A threonine ringed by the antibody's bulky side chains sits at the center of this site, on a helix of a translational machinery protein from Burkholderiales. The binder is an antibody Fv, followed here through a ranked series of mutants. All structures and binding effects come from computation, and none was measured.

Target: MSLNNAVVWLDHVKAHVIHFDKDAAESESLKTHSTHPHPHVKHGDSHASEDDNTRFYNEIAATLKDSQQILVVGPAGEKTAFMKHLTANATAIADKVKAVETVDHPSDSQLLSFARQHFISAGGLQ

Starting design: VH: QVQLVQSGAEVKKPGSSVKVSCKASGGSINEYAVSWVRQAPGQGLEYLGWILDLIEFEKYNEKFKGRVTITADKSTSTAYMELSSLRSEDTAVYYCARGRQPLSGWSGKLDYWGQGTMVTVSS VL: DVVMTQSPLSLPVTLGQPASISCRSSQSLVNQNGVTYLYWFQQRPGQSPRRLIYKVSNKASGVPDRFSGSGSGTDFTLKISRVEAEDVGVYYCMQFLDASITFGQGTKLEIK

Structure prediction before any mutation:
């Protein structure tokens, strides 16, 4: 795949990853791991274990291994936790992250538009 | 260009602590990697740790585990290094250094250096 | 911990002649994506260190063309093609693999 730009939106439940250039985009969704299959326990217990977060972050990082420019966004603290994970464990990917910004629950089309505009404004959409 | 200006020399007794400041002039601190390096008299460079405050990342040299704390204050564009339980072996010049590029903790590190702060630990 | 070993530790050089400083690491400095995190610093007498070379061979801004870096894996070299008086000082290699940092012992370059 030669879509060189990526945006990752994540919260405590899920991540949306979009790979794109000026013309094309491909999206995928990833969800956090649950230690409990029962929906009530998962829904009423928003706390994931550190092992589950590490697995989730590693899954996101795997989608980014070939990306050349990365934007990391989200509504709360998970974007920061993900960046800490990358900085500690995936140095080549971490160095390709161009910004970390707060973005509240966008649609995929809003997220793509935001990411395209960000890289255009930063002087380079590839 | 950013200038890093450090606090003045300190004389400390064993067992006390020291907190050295590093103020960025003409730039900022919190979105850049900020590192602390020391140099004992007549010796080489020794790394203490670094932070990237914007993403709440910190990494310390295990030799100093539990004794060193590095922080940043965005509102004053100042980083701090605190070393506790001081020993005579901690006598050194302490340098701060900041990266050139925001968020670039790996390739944009140790670009700008402060003037150094002499810390002398003696009884 | 990655141990960085420099040689020589003292390097007297005649003005205008080349100088070469070796740095060896106790393990490979190449990360999973093929990037090598090896850096060189210069500390002139009475001054703070400054970065000369990043990622083996890339010169930092403002570093004269007479400086070059090379090497791979565990063996690295800093070269000065023609030593000038202002090159006097101590030179350090540094590794930055997996967020951990260590410096070599330093090489003192002097004009003889």
């Amino acid at each position: 795949m030669s879509l060189n730009n990526a945006v990752v939106w994540l919260d405590h439940v899920k991540a949306h990853v979009i790979h794109f250039d000026k013309d094309a985009a491909e999206s995928e969704s990833l969800k956090t791991h649950s230690t409990h299959p029962h929906p009530h326990v998962k829904h009423g217990d928003s706390h994931a274990s550190e092992d589950d977060n590490t697995r989730f972050y590693n899954e996101i990082a795997a989608t980014l291994k070939d990306s050349q420019q990365i934007l990391v966004v989200g509504p709360a603290g998970e974007k920061t936790a993900f960046m800490k994970h990358l900085t500690a464990n995936a140095t080549a990917i971490a160095d390709k992250v161009k910004a970390v910004e707060t973005v509240d629950h966008p649609s995929d089309s809003q997220l793509l538009s935001f990411a395209r505009q960000h890289f255009i404004s930063a002087g380079g959409l590839q | 260009q950013v200038q890093l200006v450090q606090s003045g020399a300190e004389v400390k007794k064993p067992g006390s602590s020291v907190k050295v400041s590093c103020k960025a002039s003409g730039g900022s601190i919190n979105e850049y990697a900020v590192s602390w390096v020391r140099q004992a008299p007549g010796q080489g460079l020794e790394y203490l740790g670094w932070i990237l405050d914007l993403i709440e990342f910190e990494k310390y040299n295990e030799k100093f585990k539990g004794r060193v704390t590095i922080t940043a204050d965005k509102s004053t564009s100042t980083a701090y290094m605190e070393l506790s339980s001081l020993r005579s072996e901690d006598t050194a010049v302490y340098y701060c250094a900041r990266g050139r590029q925001p968020l670039s903790g790996w390739s944009g590190k140790l670009d700008y250096w402060g003037q150094g702060t002499m810390v002398t630990v003696s009884s | 911990d990655v141990v960085m070993t420099q040689s020589p530790l003292s390097l007297p050089v005649t003005l205008g002649q080349p100088a070469s400083i070796s740095c060896r690491s106790s393990q490979s400095l190449v990360n999973q994506n093929g990037v090598t995190y090896l850096y060189w610093f210069q500390q002139r007498p009475g001054q703070s260190p400054r970065r000369l070379i990043y990622k083996v061979s890339n010169k930092a801004s403002g570093v004269p063309d007479r400086f070059s870096g090379s090497g791979s894996g565990t063996d690295f070299t800093l070269k000065i093609s023609r030593v000038e008086a202002e090159d006097v000082g101590v030179y350090y290699c540094m590794q930055f693999l997996d967020a951990s940092i260590t410096f070599g012992q330093g090489t003192k370059l002097e004009i003889k």

Residues are numbered sequentially along each chain. Antibody residues are marked heavy or light, and all others belong to the target. Each mutant is compared with the parent sequence, the best design so far, and its substitutions are kept only if it ranks better.

## Mutant 1: heavy W50K, light N33V

Heavy Trp50 in CDR-H2 rests against Thr87, and light Asn33 in CDR-L1 against Ala92. What happens when they become lysine and valine, respectively?

Result: Predicted binding is weaker. No reliable pose emerges. Trading a broad ring for a flexible, charged chain may remove support from Thr87, but the two effects cannot be separated.

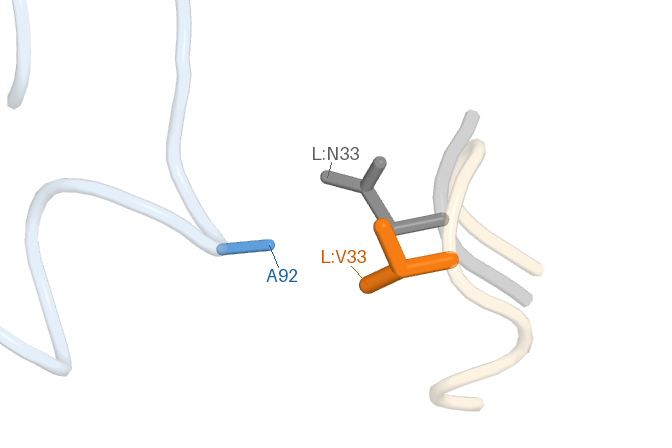
Light N33V is laid onto the parent's pose beside Ala92, with the old side chain gray, the new one orange and the target blue. Dashes in these pictures mark polar contacts in a single prediction; the text follows the consensus of the predictions, so the two can differ.

## Mutant 2: heavy L54Y

Heavy Leu54 in CDR-H2 has no consistent contact with the target. How does a larger, aromatic tyrosine fare here?

Result: The mutant ranks worse, and its placement on the target is uncertain. The contacts do not explain why, though the leucine may help shape its loop.

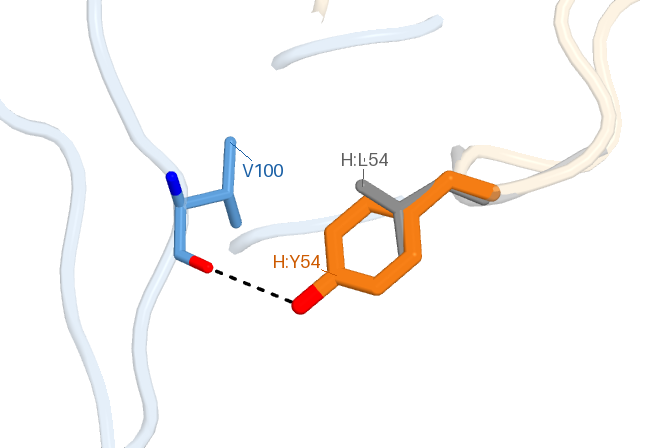
Heavy L54Y is shown with target Val100.

## Mutant 3: heavy F57D

The ring of heavy Phe57 in CDR-H2 lies across Lys84, Thr87 and Ala88 on the helix. What does aspartate do in its place?

Result: Predicted binding is reduced. Without a dependable pose, there is no evidence of a salt bridge to Lys84. A short carboxylate is probably a poor cover for the nonpolar parts of these residues.

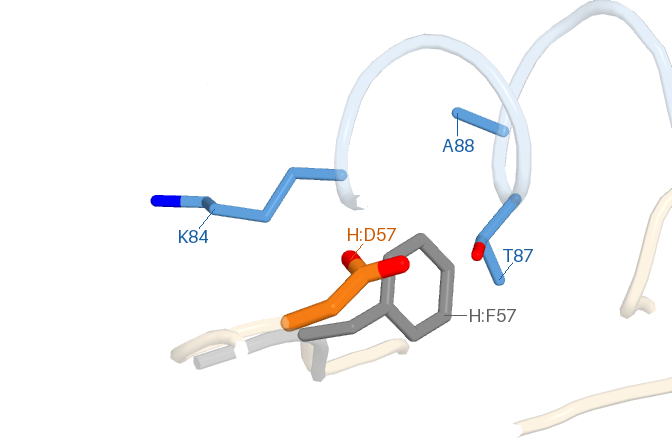
Heavy F57D is laid onto the parent's pose near target Lys84, Thr87 and Ala88.

## Mutant 4: light Y37F

Light Tyr37 in CDR-L1 only grazes Thr91, Ala92 and Asp95. Phenylalanine keeps the ring and omits the hydroxyl. Does that matter?

Result: The substitution is predicted to be harmful. The complex is not modelled with confidence, but the hydroxyl may offer a useful polar partner near Asp95.

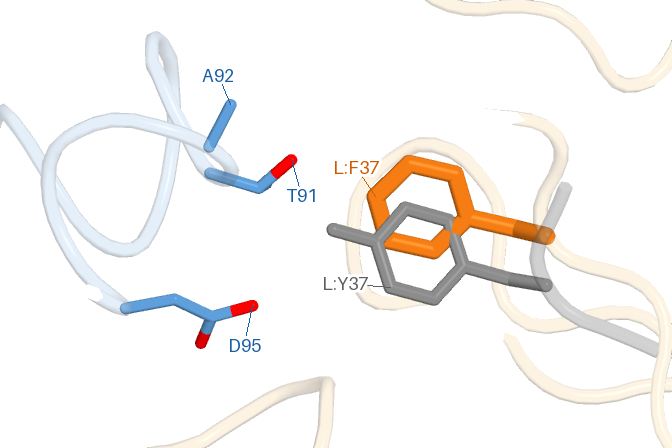
Light Y37F is shown with target Thr91, Ala92 and Asp95.

## Mutant 5: heavy I55L

Heavy Ile55 in CDR-H2 sits against Met83 and Thr87. Leucine has the same size but branches farther from the backbone. Are the two interchangeable?

Result: Leucine ranks worse and yields no trustworthy pose. Since both are hydrophobic, the preference probably reflects shape.

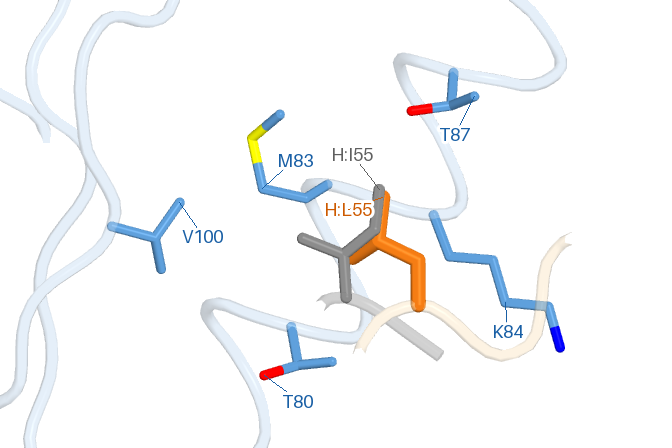
Heavy I55L is shown with target Met83, Thr87 and nearby residues.

## Mutant 6: light N33Y

Light Asn33 contacts Ala92. What follows when its small amide gives way to a tyrosine ring?

Result: Predicted binding is stronger, and this becomes the parent sequence. Light Tyr33 keeps Ala92 and also reaches Lys65, Ala90 and Ile93. The ring likely covers a largely nonpolar patch that asparagine is too short to span.

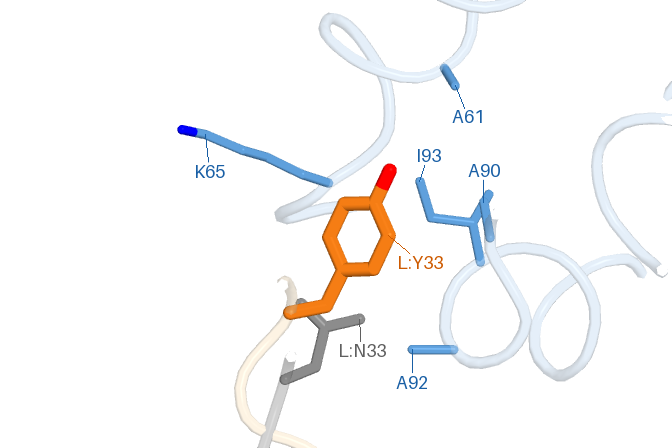
Light N33Y is shown with target Lys65, Ala90, Ala92 and Ile93.

## Mutant 7: heavy L103V, heavy S104G

In CDR-H3, heavy Leu103 leans on the strand residues Ala99 and Val100, while heavy Ser104 brushes Asp95. What is the effect of shrinking them to valine and glycine?

Result: Predicted binding is improved, and both substitutions are carried forward. Heavy Val103 lies along Val97, Lys98, Ala99 and Val100, and heavy Gly104 makes a backbone-to-backbone hydrogen bond with Val97. Salt bridges also appear from heavy Glu56 to Lys84 and from light Lys55 to Asp95. Smaller side chains may let the loop settle closer, though neither substitution can be credited alone.

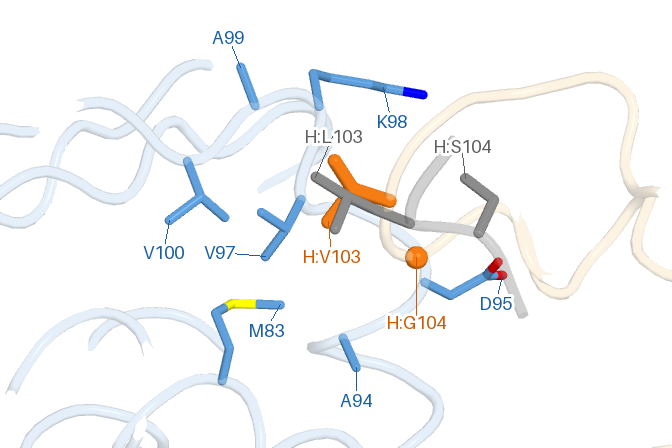
Heavy L103V and S104G are shown with target Asp95 and Val97 through Val100.

## Mutant 8: heavy I55P

In the new parent sequence, heavy Ile55 touches Met83. How does proline, whose side chain closes back onto the backbone, compare?

Result: Predicted binding is much weaker, with no convincing pose. Proline restricts the backbone and lacks an amide hydrogen, so it may distort CDR-H2 besides losing isoleucine's shape.

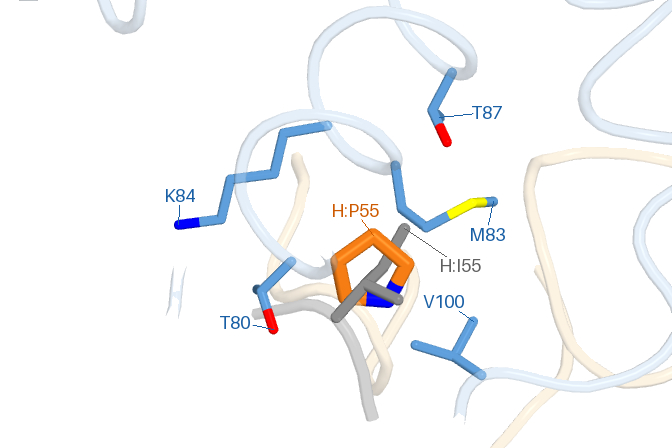
Heavy I55P is shown with target Met83 and surrounding residues.

## Mutant 9: heavy P102F, heavy W106Y

In CDR-H3, heavy Pro102 skims Val97 and Lys98. Heavy Trp106 presses against Thr87, Ala94 and Asp95, hydrogen bonds to the backbone of Thr91, and bonds to Asp95 through its own backbone. What do phenylalanine and tyrosine do in their places?

Result: The pair ranks far worse, and no contacts can be assigned reliably. Losing proline may loosen the loop, and tyrosine may fill tryptophan's space poorly. Either or both could be responsible.

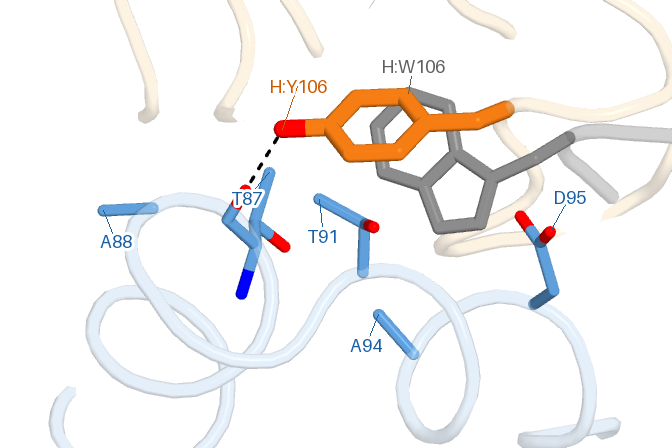
Heavy W106Y is shown with target Thr87, Thr91, Ala94 and Asp95.

## Mutant 10: heavy K109L

Heavy Lys109 in CDR-H3 makes no lasting contact with the target. Does an uncharged leucine change anything?

Result: Predicted binding is much stronger, making this the parent sequence. Heavy Leu109 has no steady target contact either. Elsewhere, light Tyr37 now meets Asp95 and hydrogen bonds to it, and light Phe96 settles against Thr91. The salt bridge from heavy Glu56 to Lys84 disappears, as do hydrogen bonds from the heavy Ser107 backbone to Asp95 and from light Asn31 to Thr91.

These exchanges do not clearly explain so large a gain. The effect is presumably indirect, perhaps through how CDR-H3 sits against the light chain.

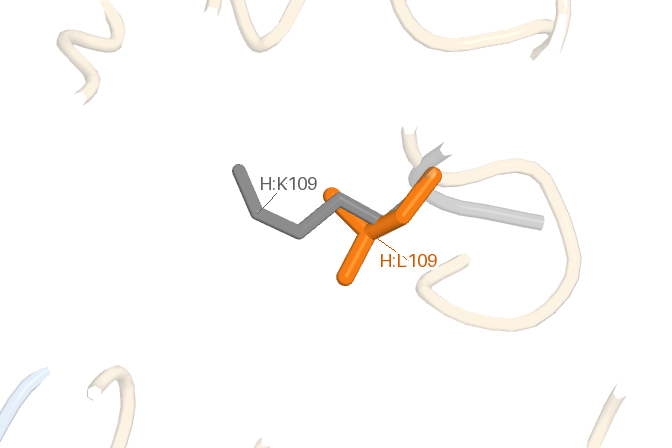
Heavy K109L is shown with no target residue close enough to draw.

## Mutant 11: heavy G105K

Heavy Gly105 in CDR-H3 uses its backbone to hydrogen bond with Asp95, including that residue's backbone. What does adding a lysine side chain do?

Result: The substitution is predicted to be harmful. The bonds to Asp95 survive, but the new positive charge lies near Lys98, and heavy Val103 loses Ala99. Repulsion between the lysines is a plausible cause.

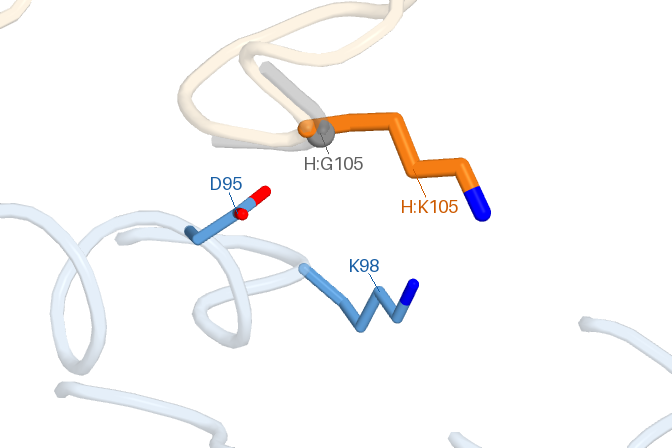
Heavy G105K is shown with target Asp95 and Lys98.

## Mutant 12: heavy W106L, light A99N

Heavy Trp106 now nestles among Thr87, Thr91, Ala94 and Asp95 with its hydrogen bonds intact. Light Ala99 in CDR-L3 touches Thr87. How does the design fare with leucine and asparagine, respectively?

Result: Predicted binding is greatly reduced. Heavy Leu106 still contacts Thr91 and Asp95 but loses Thr87, Ala94 and the bond to the Thr91 backbone. Light Asn99 adds a hydrogen bond to the Thr87 backbone. Asp95 gains bonds from heavy Ser107 while losing its links to heavy Gly105 and light Lys55. The new bonds apparently fail to offset the losses, though the blame cannot be divided between the substitutions.

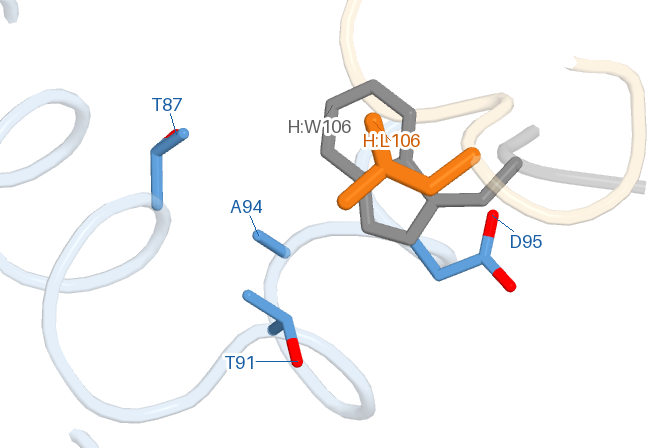
Heavy W106L is shown with target Thr87, Thr91, Ala94 and Asp95.

## Mutant 13: heavy W106M

Heavy Trp106 spans the site from Thr87 to Asp95. What happens with flexible, hydrophobic methionine as the only change?

Result: The mutant ranks worse. Heavy Met106 retains contact with Thr91 and Asp95 but gives up Thr87, Ala94 and the Thr91 hydrogen bond. Backbone bonding to Asp95 shifts from heavy Gly105 to heavy Gly104 and heavy Ser107. Light Ala99 leaves Thr87, while heavy Phe57 gains Lys84. Hydrophobicity alone seems unable to replace the broad ring and its NH donor.

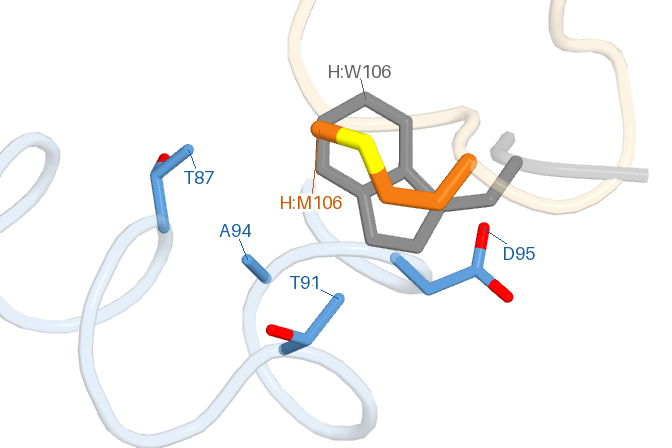
Heavy W106M is shown with target Thr87, Thr91, Ala94 and Asp95.

## Mutant 14: heavy W106Y, light F96W

Heavy Trp106 and light Phe96, in CDR-L3, both lie against Thr91. What if the first ring shrinks to tyrosine while the second grows to tryptophan?

Result: Predicted binding is weaker. Heavy Tyr106 holds Ala94 and Asp95 but loses Thr87 and Thr91, and light Trp96 simply keeps Thr91. Again light Ala99 loses Thr87 and heavy Phe57 gains Lys84. Extra bulk on the light chain does not appear to compensate, although neither substitution is tested alone.

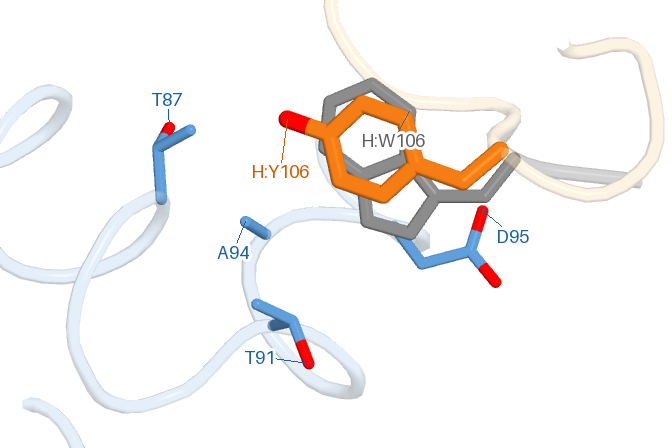
Heavy W106Y is shown with target Thr87, Thr91, Ala94 and Asp95.

## Mutant 15: heavy W106H

Heavy Trp106 donates a hydrogen bond to the Thr91 backbone. Histidine also carries an NH, on a smaller ring. How does it compare?

Result: Predicted binding is reduced. Heavy His106 preserves that bond and the contacts with Thr91, Ala94 and Asp95, and light Tyr37 gains Thr91. However, neither heavy His106 nor light Ala99 rests on Thr87, and heavy Gly105 loses its bonds to Asp95. This suggests that tryptophan's reach matters even when its hydrogen bond is reproduced.

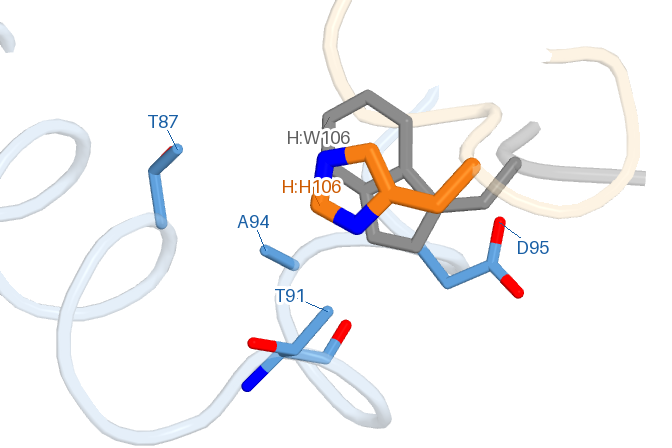
Heavy W106H is shown with target Thr87, Thr91, Ala94 and Asp95.

## Mutant 16: heavy P102F, heavy W106K

Heavy Pro102 lies at the fringe of Val97 and Lys98, and heavy Trp106 covers the surface from Thr87 to Asp95. What comes of phenylalanine at the first position and lysine at the second?

Result: This mutant ranks far worse and has no well-defined pose. Lysine could in principle pair with Asp95, but it lacks a flat surface for packing. Both mutants containing heavy P102F rank far worse, so that substitution may contribute, though it is never isolated.

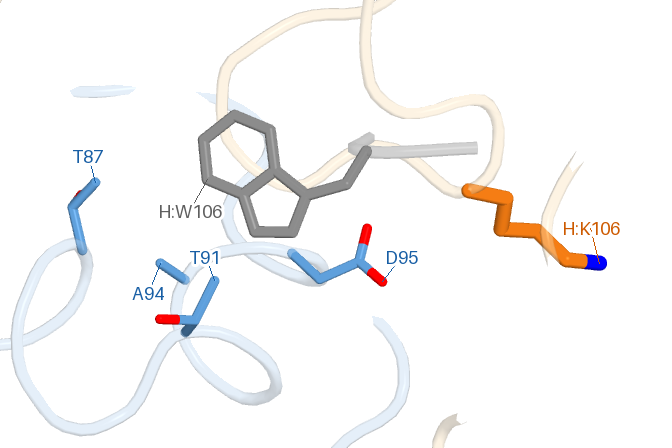
Heavy W106K is laid onto the parent's pose near target Thr87, Thr91, Ala94 and Asp95.

## Mutant 17: heavy G104L

Heavy Gly104 pairs its backbone with that of Val97. What does a leucine side chain bring?

Result: The substitution is predicted to be very harmful. Heavy Leu104 reaches Met83 and Ala94, but the Val97 bond is gone. Heavy Gly105 also loses its bonds to Asp95, and heavy Trp106 loses Ala94. The added bulk probably pushes the loop away from the target's backbone.

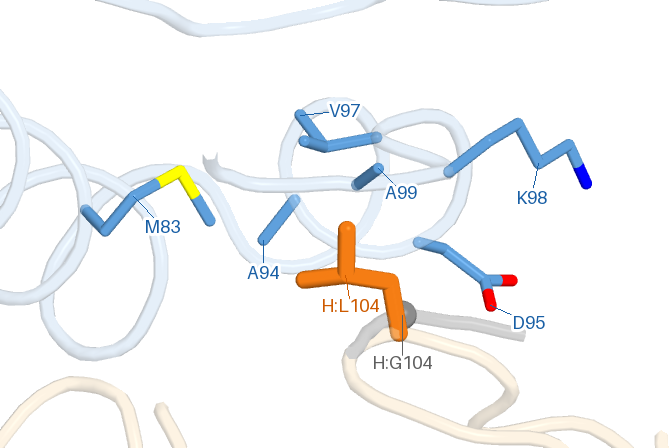
Heavy G104L is shown with target Met83, Ala94, Asp95 and Val97.

## What this target wants

The best design is mutant 10, which carries light N33Y with heavy L103V, S104G and K109L. Its predicted binding is much stronger than that of the starting design, and its interface is modelled with confidence.

Final design: VH: QVQLVQSGAEVKKPGSSVKVSCKASGGSINEYAVSWVRQAPGQGLEYLGWILDLIEFEKYNEKFKGRVTITADKSTSTAYMELSSLRSEDTAVYYCARGRQPVGGWSGLLDYWGQGTMVTVSS VL: DVVMTQSPLSLPVTLGQPASISCRSSQSLVNQYGVTYLYWFQQRPGQSPRRLIYKVSNKASGVPDRFSGSGSGTDFTLKISRVEAEDVGVYYCMQFLDASITFGQGTKLEIK

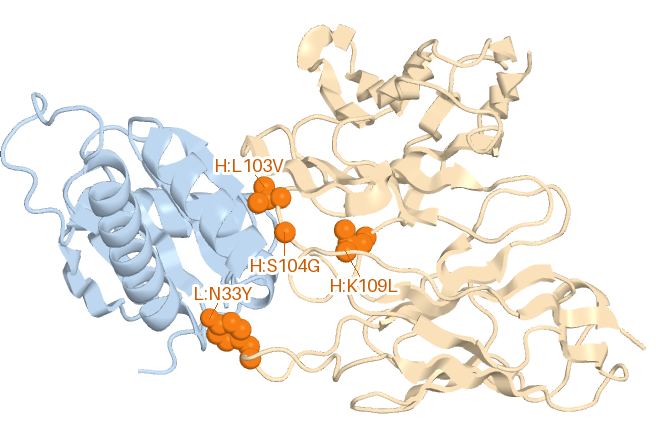
The final complex is shown with the target pale blue, the binder pale orange and the side chains that differ from the start as orange spheres.

The predictions favor a CDR-H3 that lies close to the target's backbone, with valine at heavy 103 along Val97 to Ala99 and glycines at heavy 104 and 105 bonding to Val97 and Asp95. At heavy 106 they favor tryptophan, which both reaches Thr87 and bonds to the Thr91 backbone. Leucine is preferred to lysine at heavy 109, apparently for indirect reasons.

Around that loop, the predictions favor well-fitted nonpolar surfaces: heavy Trp50 and heavy Phe57 on Thr87, heavy Ile55 on Met83, and light Tyr33 across Ala90, Ala92 and Ile93. Asp95 is best served by polar partners, the hydroxyl of light Tyr37 and the charge of light Lys55.

The changes to avoid, by the same predictions, are bulk at heavy 104, positive charge at heavy 105 near Lys98, smaller side chains at heavy 106, aspartate at heavy 57, leucine or proline at heavy 55, tyrosine at heavy 54, and loss of the hydroxyl at light 37.